# Tuning a nanobody against a DUF600 family protein

The target is a DUF600 family protein from Gammaproteobacteria, or possibly one domain of it.

Target sequence: MATLKEFVELVDHLIELTQEKTITWLREEAPSSLMINGSKVKHVYTTEYNNKNLRIYEELYKYYTDEDEYHWQNRTIIDFVDGEDSIFEFPQTSNSWDLLKAIQYRDVDIDGFMNDILKRK

Starting nanobody: EVQLVESGGGLVQPGGSLTLSCAASGSTFIFFEMAWYRQAPGKKRELVAGIASDGNPIYMDSVKGRFTISRDNAKNSVYLQMNSLRAEDTAVYYCAAGGFRSSRRSPSSLYWGQGTLVTVSS

Predicted structure:
Amino acid sequence: MATLKEFVELVDHLIELTQEKTITWLREEAPSSLMINGSKVKHVYTTEYNNKNLRIYEELYKYYTDEDEYHWQNRTIIDFVDGEDSIFEFPQTSNSWDLLKAIQYRDVDIDGFMNDILKRK
Amino acid sequence: EVQLVESGGGLVQPGGSLTLSCAASGSTFIFFEMAWYRQAPGKKRELVAGIASDGNPIYMDSVKGRFTISRDNAKNSVYLQMNSLRAEDTAVYYCAAGGFRSSRRSPSSLYWGQGTLVTVSS
Repeated sequence: MATLKEFVELVDHLIELTQEKTITWLREEAPSSLMINGSKVKHVYTTEYNNKNLRIYEELYKYYTDEDEYHWQNRTIIDFVDGEDSIFEFPQTSNSWDLLKAIQYRDVDIDGFMNDILKRK
Repeated sequence: EVQLVESGGGLVQPGGSLTLSCAASGSTFIFFEMAWYRQAPGKKRELVAGIASDGNPIYMDSVKGRFTISRDNAKNSVYLQMNSLRAEDTAVYYCAAGGFRSSRRSPSSLYWGQGTLVTVSS
């Protein structure tokens, strides 16, 4: 059984690969299956690496404080997928959000935006 | 499947401290988000504190600054350190575990322990 430490190391490796542009992520609309229990997901990022399909997304979910009341909470989900179907969900790791940020940085092309704005001004 | 066994409840004076423990069975503990709930007589069972597998905690306002939730993934255990106890903290405390998929977090989808009684009385 893989350890939590090994999952943290795997996510760190995915961050490095993303920053180096060794892997790239495709932004897609969230499949409705992710929202069955009232969760909210806007879009997902997917990639293929080492013959596996990976997905990462931010989920806004209901965290019940009693039988009738809940608070909205955020979390970052990483899973292996087959099409839209989740095959295996990673345990929560502290660096999952850092991976999502690294992906978004590349997806928006922050460096290109800053170069254009700062150089023109 | 997971089995949860709480321990550490007892009688304590106001202002006192108590540590609750929850032992979980099975090799899948790192996939569970863990929580403590409590139920006072005549009240709904309410969340006290939760903790993700990465150790990130959440606390209800009524216990912030007084209670600390922690987990030890090597021991398959979750702890609740309760300080500055008050009469209103008297309740049966339950350990709870979520499933592998985070979207199944309704109370009916949690695994529950048997409970441990905490009584705060002078």

The site on the target spans strands and loops around Y61–R75 and F88–S94, along with the helical residues L4 and F7. Numbering is sequential along each chain and follows no antibody scheme.

Each mutant edits the working design, the best nanobody so far. All structures and binding effects are computed, and only experiments could confirm them.

## 1. G50I/D54N

Problem: In the binder's CDR2, G50 grazes target Y63 and D54 rests against target T93. Claim: G50I/D54N is a better binder than the starting design. Agree or disagree?

Solution: Disagree; it is predicted to bind far worse, and no reliable pose emerges. Isoleucine may crowd target Y63, but the effects of the two edits cannot be separated.

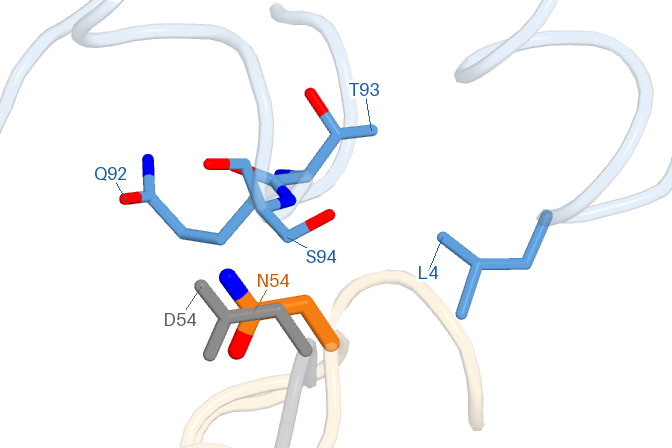
D54N, with the old side chain in gray, the new in orange, and target L4, Q92, T93 and S94 in blue. Here and below, any dashes link polar atoms that lie close in one sampled model; the description keeps to bonds found in a majority of the models.

## 2. S102G

Problem: Binder S102, in CDR3, hydrogen-bonds to target R75 through both backbone and side chain. What consequence does S102G have for binding?

Solution: Essentially none is predicted. Glycine only brushes target Y61, K62 and R75, suggesting that the lost hydrogen bonds contribute little overall.

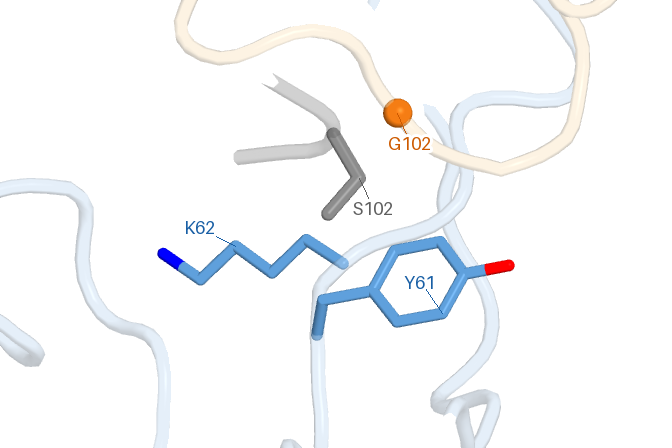
S102G near target Y61 and K62, with the old binder overlaid on the new pose.

## 3. S102Y

Problem: Would S102Y, replacing the serine bonded to target R75 with a large aromatic residue, strengthen the grip?

Solution: No, predicted binding stays roughly where it was. Tyrosine finds no lasting target contact, so the serine's bonds again appear dispensable.

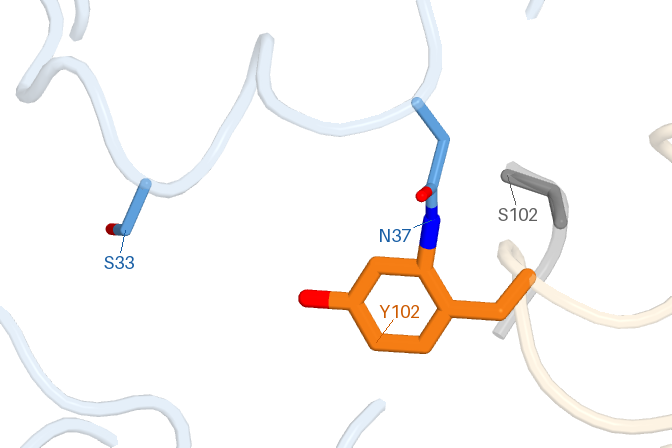
S102Y with target S33 and N37, the old binder superimposed on the new pose.

## 4. S102R/S103L

Problem: Binder S102 bonds to target R75, while its neighbor S103 skims target N37, S39, E59 and R75. Could you say whether the binder attaches better after S102R/S103L?

Solution: No, it is predicted to attach less well, and its pose is uncertain. The new arginine might repel target R75, or leucine might suit these polar surroundings poorly.

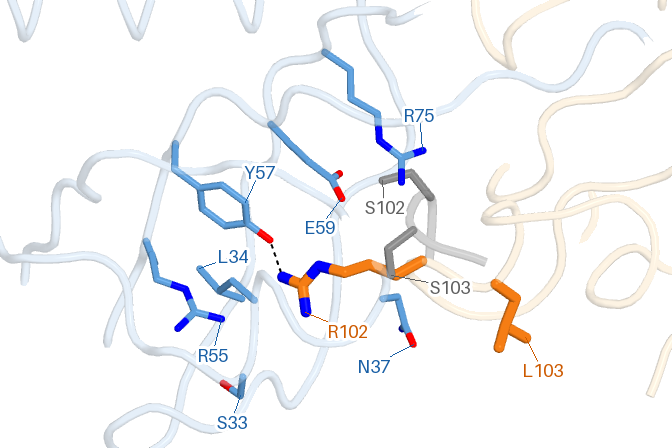
S102R/S103L with target residues including N37, R55, E59 and R75.

## 5. F100Q

Problem: Binder F100, in CDR3, makes only glancing contact with target E89. Does F100Q reduce affinity?

Solution: No, it raises predicted affinity, and this mutant becomes the working design. Glutamine lies against target E89 and hydrogen-bonds to its backbone. The amide probably helps by satisfying a polar backbone group, which a phenyl ring cannot do.

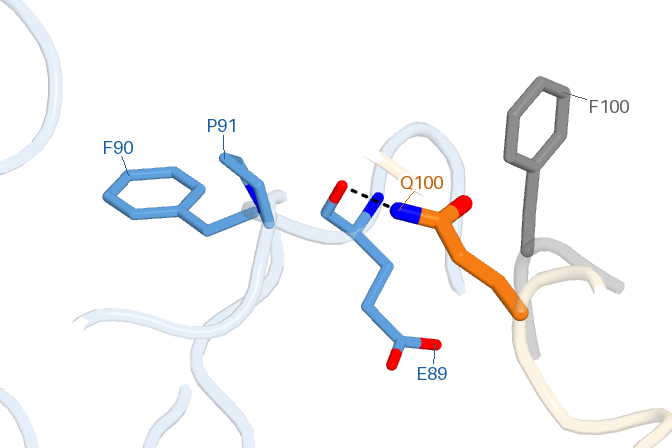
F100Q beside target E89, F90 and P91.

## 6. G50Y

Problem: Binder G50 lightly touches target Y63. Claim: G50Y is a better binder than the working design. Agree or disagree?

Solution: Disagree; modelled binding is worse. Tyrosine does pack against target Y63, but binder Q100 loses its hydrogen bond to the target's E89 backbone. Bulk here may push the binder out of position, which would also fit the result for G50I/D54N.

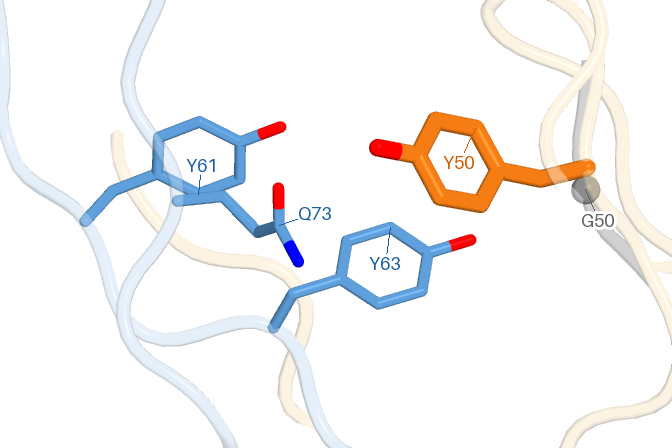
G50Y with target Y61, Y63 and Q73.

## 7. F32Y/G98I

Problem: Neither F32 in the binder's CDR1 nor G98 in its CDR3 consistently touches the target. What does F32Y/G98I do to binding?

Solution: Predicted binding becomes stronger, and both edits are kept. I98 settles against target Y63 and binder I30 gains contact with target P91, while Y32 has no steady partner. Added hydrophobic packing is a plausible cause, although neither edit is tested alone.

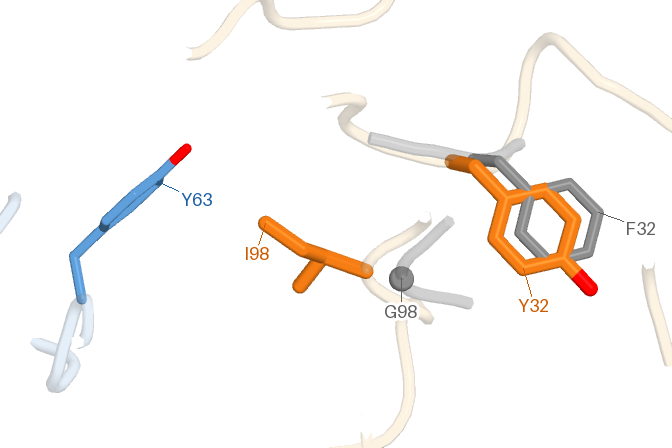
F32Y/G98I with target Y63.

## 8. S106F

Problem: In the working design, S106 of CDR3 only grazes target Y64. Would S106F strengthen the grip?

Solution: Yes, the computed grip is stronger, and the edit is carried forward. Phenylalanine lies across target Y64, D66 and E67, probably covering surface that serine is too small to reach. Binder K44 also gains contact with target E67, while binder P107 releases target Y64 and E67.

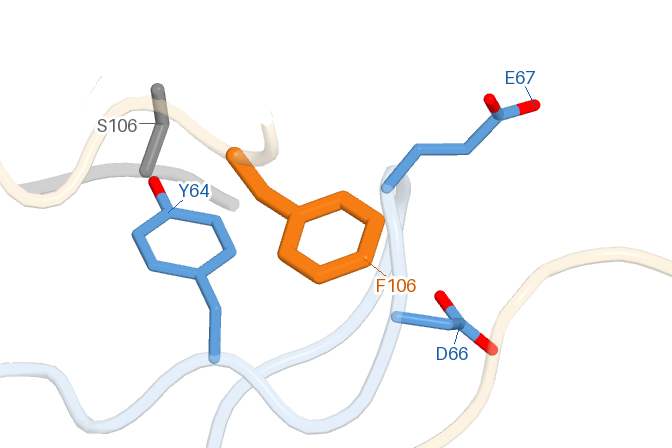
S106F beside target Y64, D66 and E67.

## 9. S103G/F106S

Problem: Binder S103 brushes target N37, and binder F106 covers target Y64, D66 and E67. Could you say whether attachment improves after S103G/F106S?

Solution: No, it is predicted to be about as before, so the working design keeps S103 and F106. G103 has no lasting contact and S106 merely skims target Y64, but binder P107 returns to target Y64 and E67. That return, or the glycine edit, may offset losing the ring.

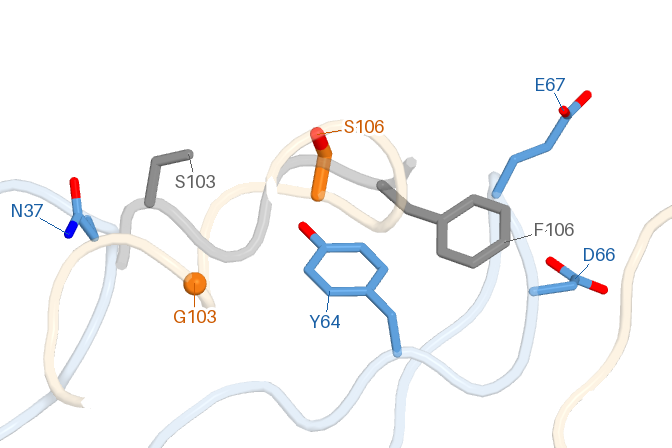
S103G/F106S with target N37, Y64, D66 and E67.

## 10. D54A

Problem: Binder D54 now rests against target T93 and S94. Does D54A reduce affinity?

Solution: No, it leaves predicted affinity about as it is. Alanine keeps both contacts, so they seem not to need a negative charge. The salt bridge from binder E33 to target R75 disappears with no evident net cost. The working design retains D54.

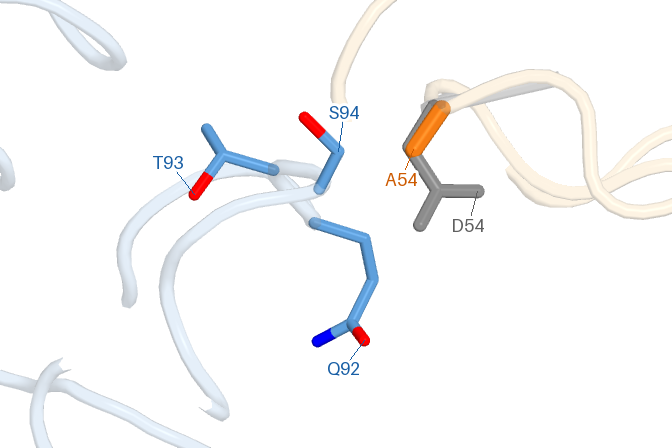
D54A beside target Q92, T93 and S94.

## 11. P107L

Problem: Binder P107, in CDR3, currently has no stable target contact. Claim: P107L is a better binder than the working design. Agree or disagree?

Solution: Agree; it is predicted to bind better and becomes the working design. Leucine takes over contact with target D66 and E67 from binder F106. Its longer side chain may fit the carbon portions of this acidic loop better, and removing proline may also relax the backbone.

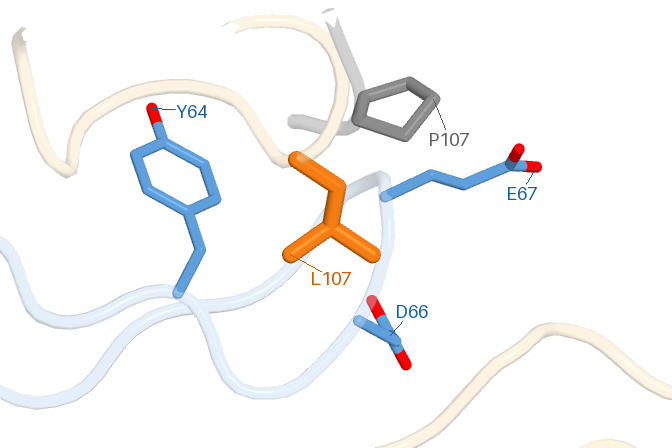
P107L with target Y64, D66 and E67.

## 12. R104W

Problem: Binder R104, in CDR3, holds a positive charge near that of target R75. What consequence does R104W have for binding?

Solution: Computed binding is essentially unchanged. Tryptophan removes the like-charge pairing but makes no steady contact, suggesting that any repulsion is mild.

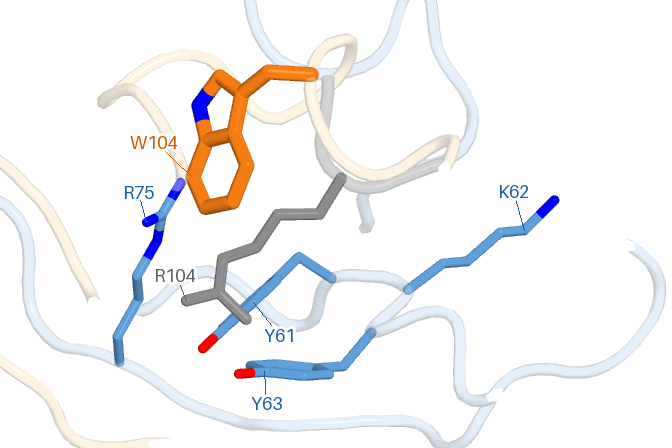
R104W with target Y61, K62, Y63 and R75.

## 13. S53Y

Problem: Binder S53, in CDR2, hydrogen-bonds to the backbone of target Q92. Would S53Y strengthen the grip?

Solution: No, it greatly weakens the predicted grip. Tyrosine presses against target R75 and Q92 without making that bond. Binder I58 gains target Q73, but binder F31 loses target F7, and binder D54 loses target T93 and S94. The ring probably wedges apart a region where serine fits closely.

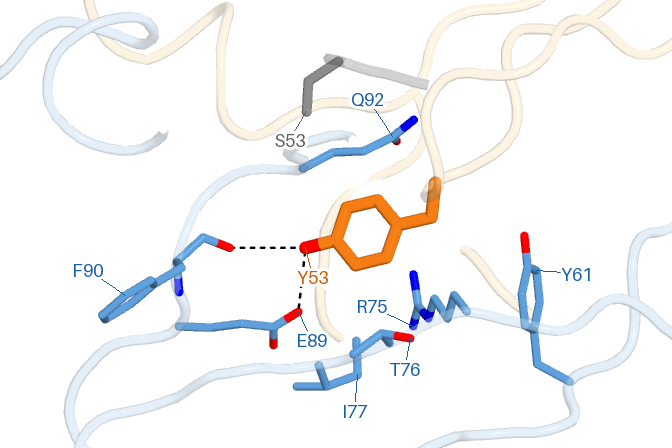
S53Y among target residues including R75, F90 and Q92, with the old binder overlaid on the new pose.

## 14. F106K

Problem: With leucine beside it, binder F106 only brushes target Y64. Could you say whether the binder attaches better after F106K?

Solution: No, modelled attachment is about as before. Lysine lies along target Y64, and the phenyl ring appears unnecessary once binder L107 covers the acidic loop. The edit is not kept.

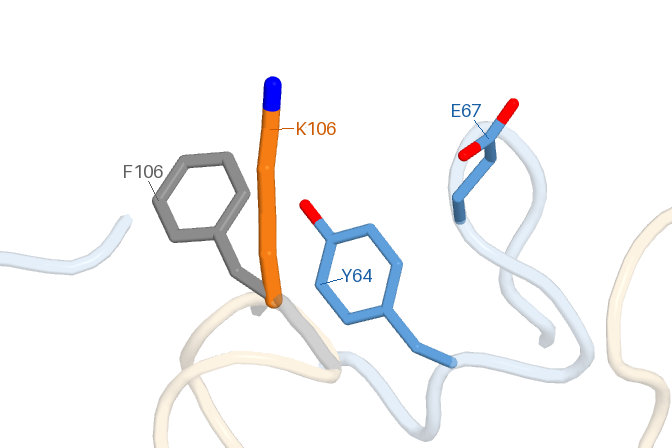
F106K with target Y64 and E67.

## 15. R104M

Problem: Binder R104 still sits near the like-charged target R75. Does R104M reduce affinity?

Solution: No, expected affinity stays about level. Methionine only skims target K62 and Y64. As with tryptophan, removing the charge brings no clear benefit, and R104 stays.

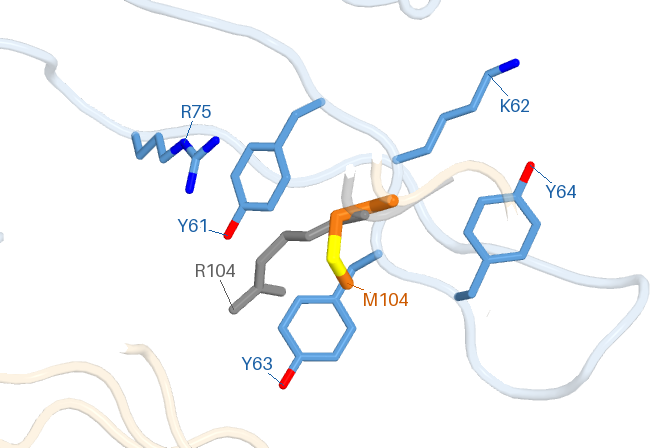
R104M with target Y61–Y64 and R75.

## 16. S103G/R104P

Problem: Binder S103 grazes target N37, and binder R104 lies near target R75. Claim: S103G/R104P is a better binder than the working design. Agree or disagree?

Solution: Disagree; it is predicted to bind worse. Both new residues lightly touch target N37, and binder L107 gains target Y64, so the contacts do not explain the decline. Because other mutants tolerate S103G or the loss of R104, proline may be distorting the loop, alone or together with glycine.

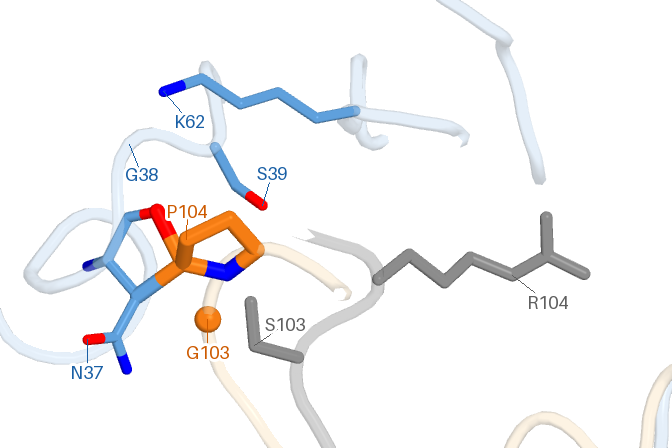
S103G/R104P with target N37, G38, S39 and K62, the old binder superimposed on the new pose.

## What this target wants from a binder

The best design carries F32Y/G98I/F100Q/S106F/P107L and is predicted to bind far better than the start, with a confidently modelled interface.

Final nanobody: EVQLVESGGGLVQPGGSLTLSCAASGSTFIFYEMAWYRQAPGKKRELVAGIASDGNPIYMDSVKGRFTISRDNAKNSVYLQMNSLRAEDTAVYYCAAIGQRSSRRFLSSLYWGQGTLVTVSS

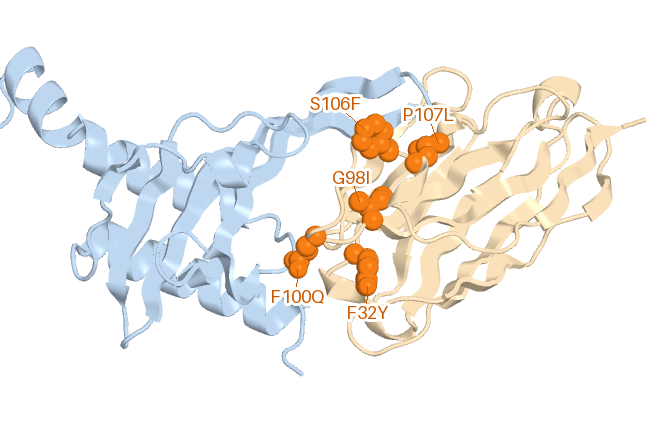
The whole final complex, with the target pale blue, the binder pale orange, and side chains that differ from the start as orange spheres.

The predictions favor polar side chains that reach the target's backbone: binder Q100 bonds to target E89 and F90, and the small binder S53 to target Q92. They also favor leucine at binder position 107, against target D66 and E67. The binder's Y32/I98 pair helps too, although neither residue is a main contact in the final model.

Several unedited positions also carry the modelled interface. The binder's hydrophobic I30 and F31 together cover target L4, F7, F88, F90 and P91. Binder Y37, L47, I58 and M60 line the target's Y63–T65 strand, while binder E33 and K44 form salt bridges to target R75 and D68, respectively.

Binder positions 54, 102, 104 and 106 tolerate some substitutions. The predictions argue against bulk at binder positions 50 and 53, even when it adds contacts, and against the combinations S102R/S103L and S103G/R104P.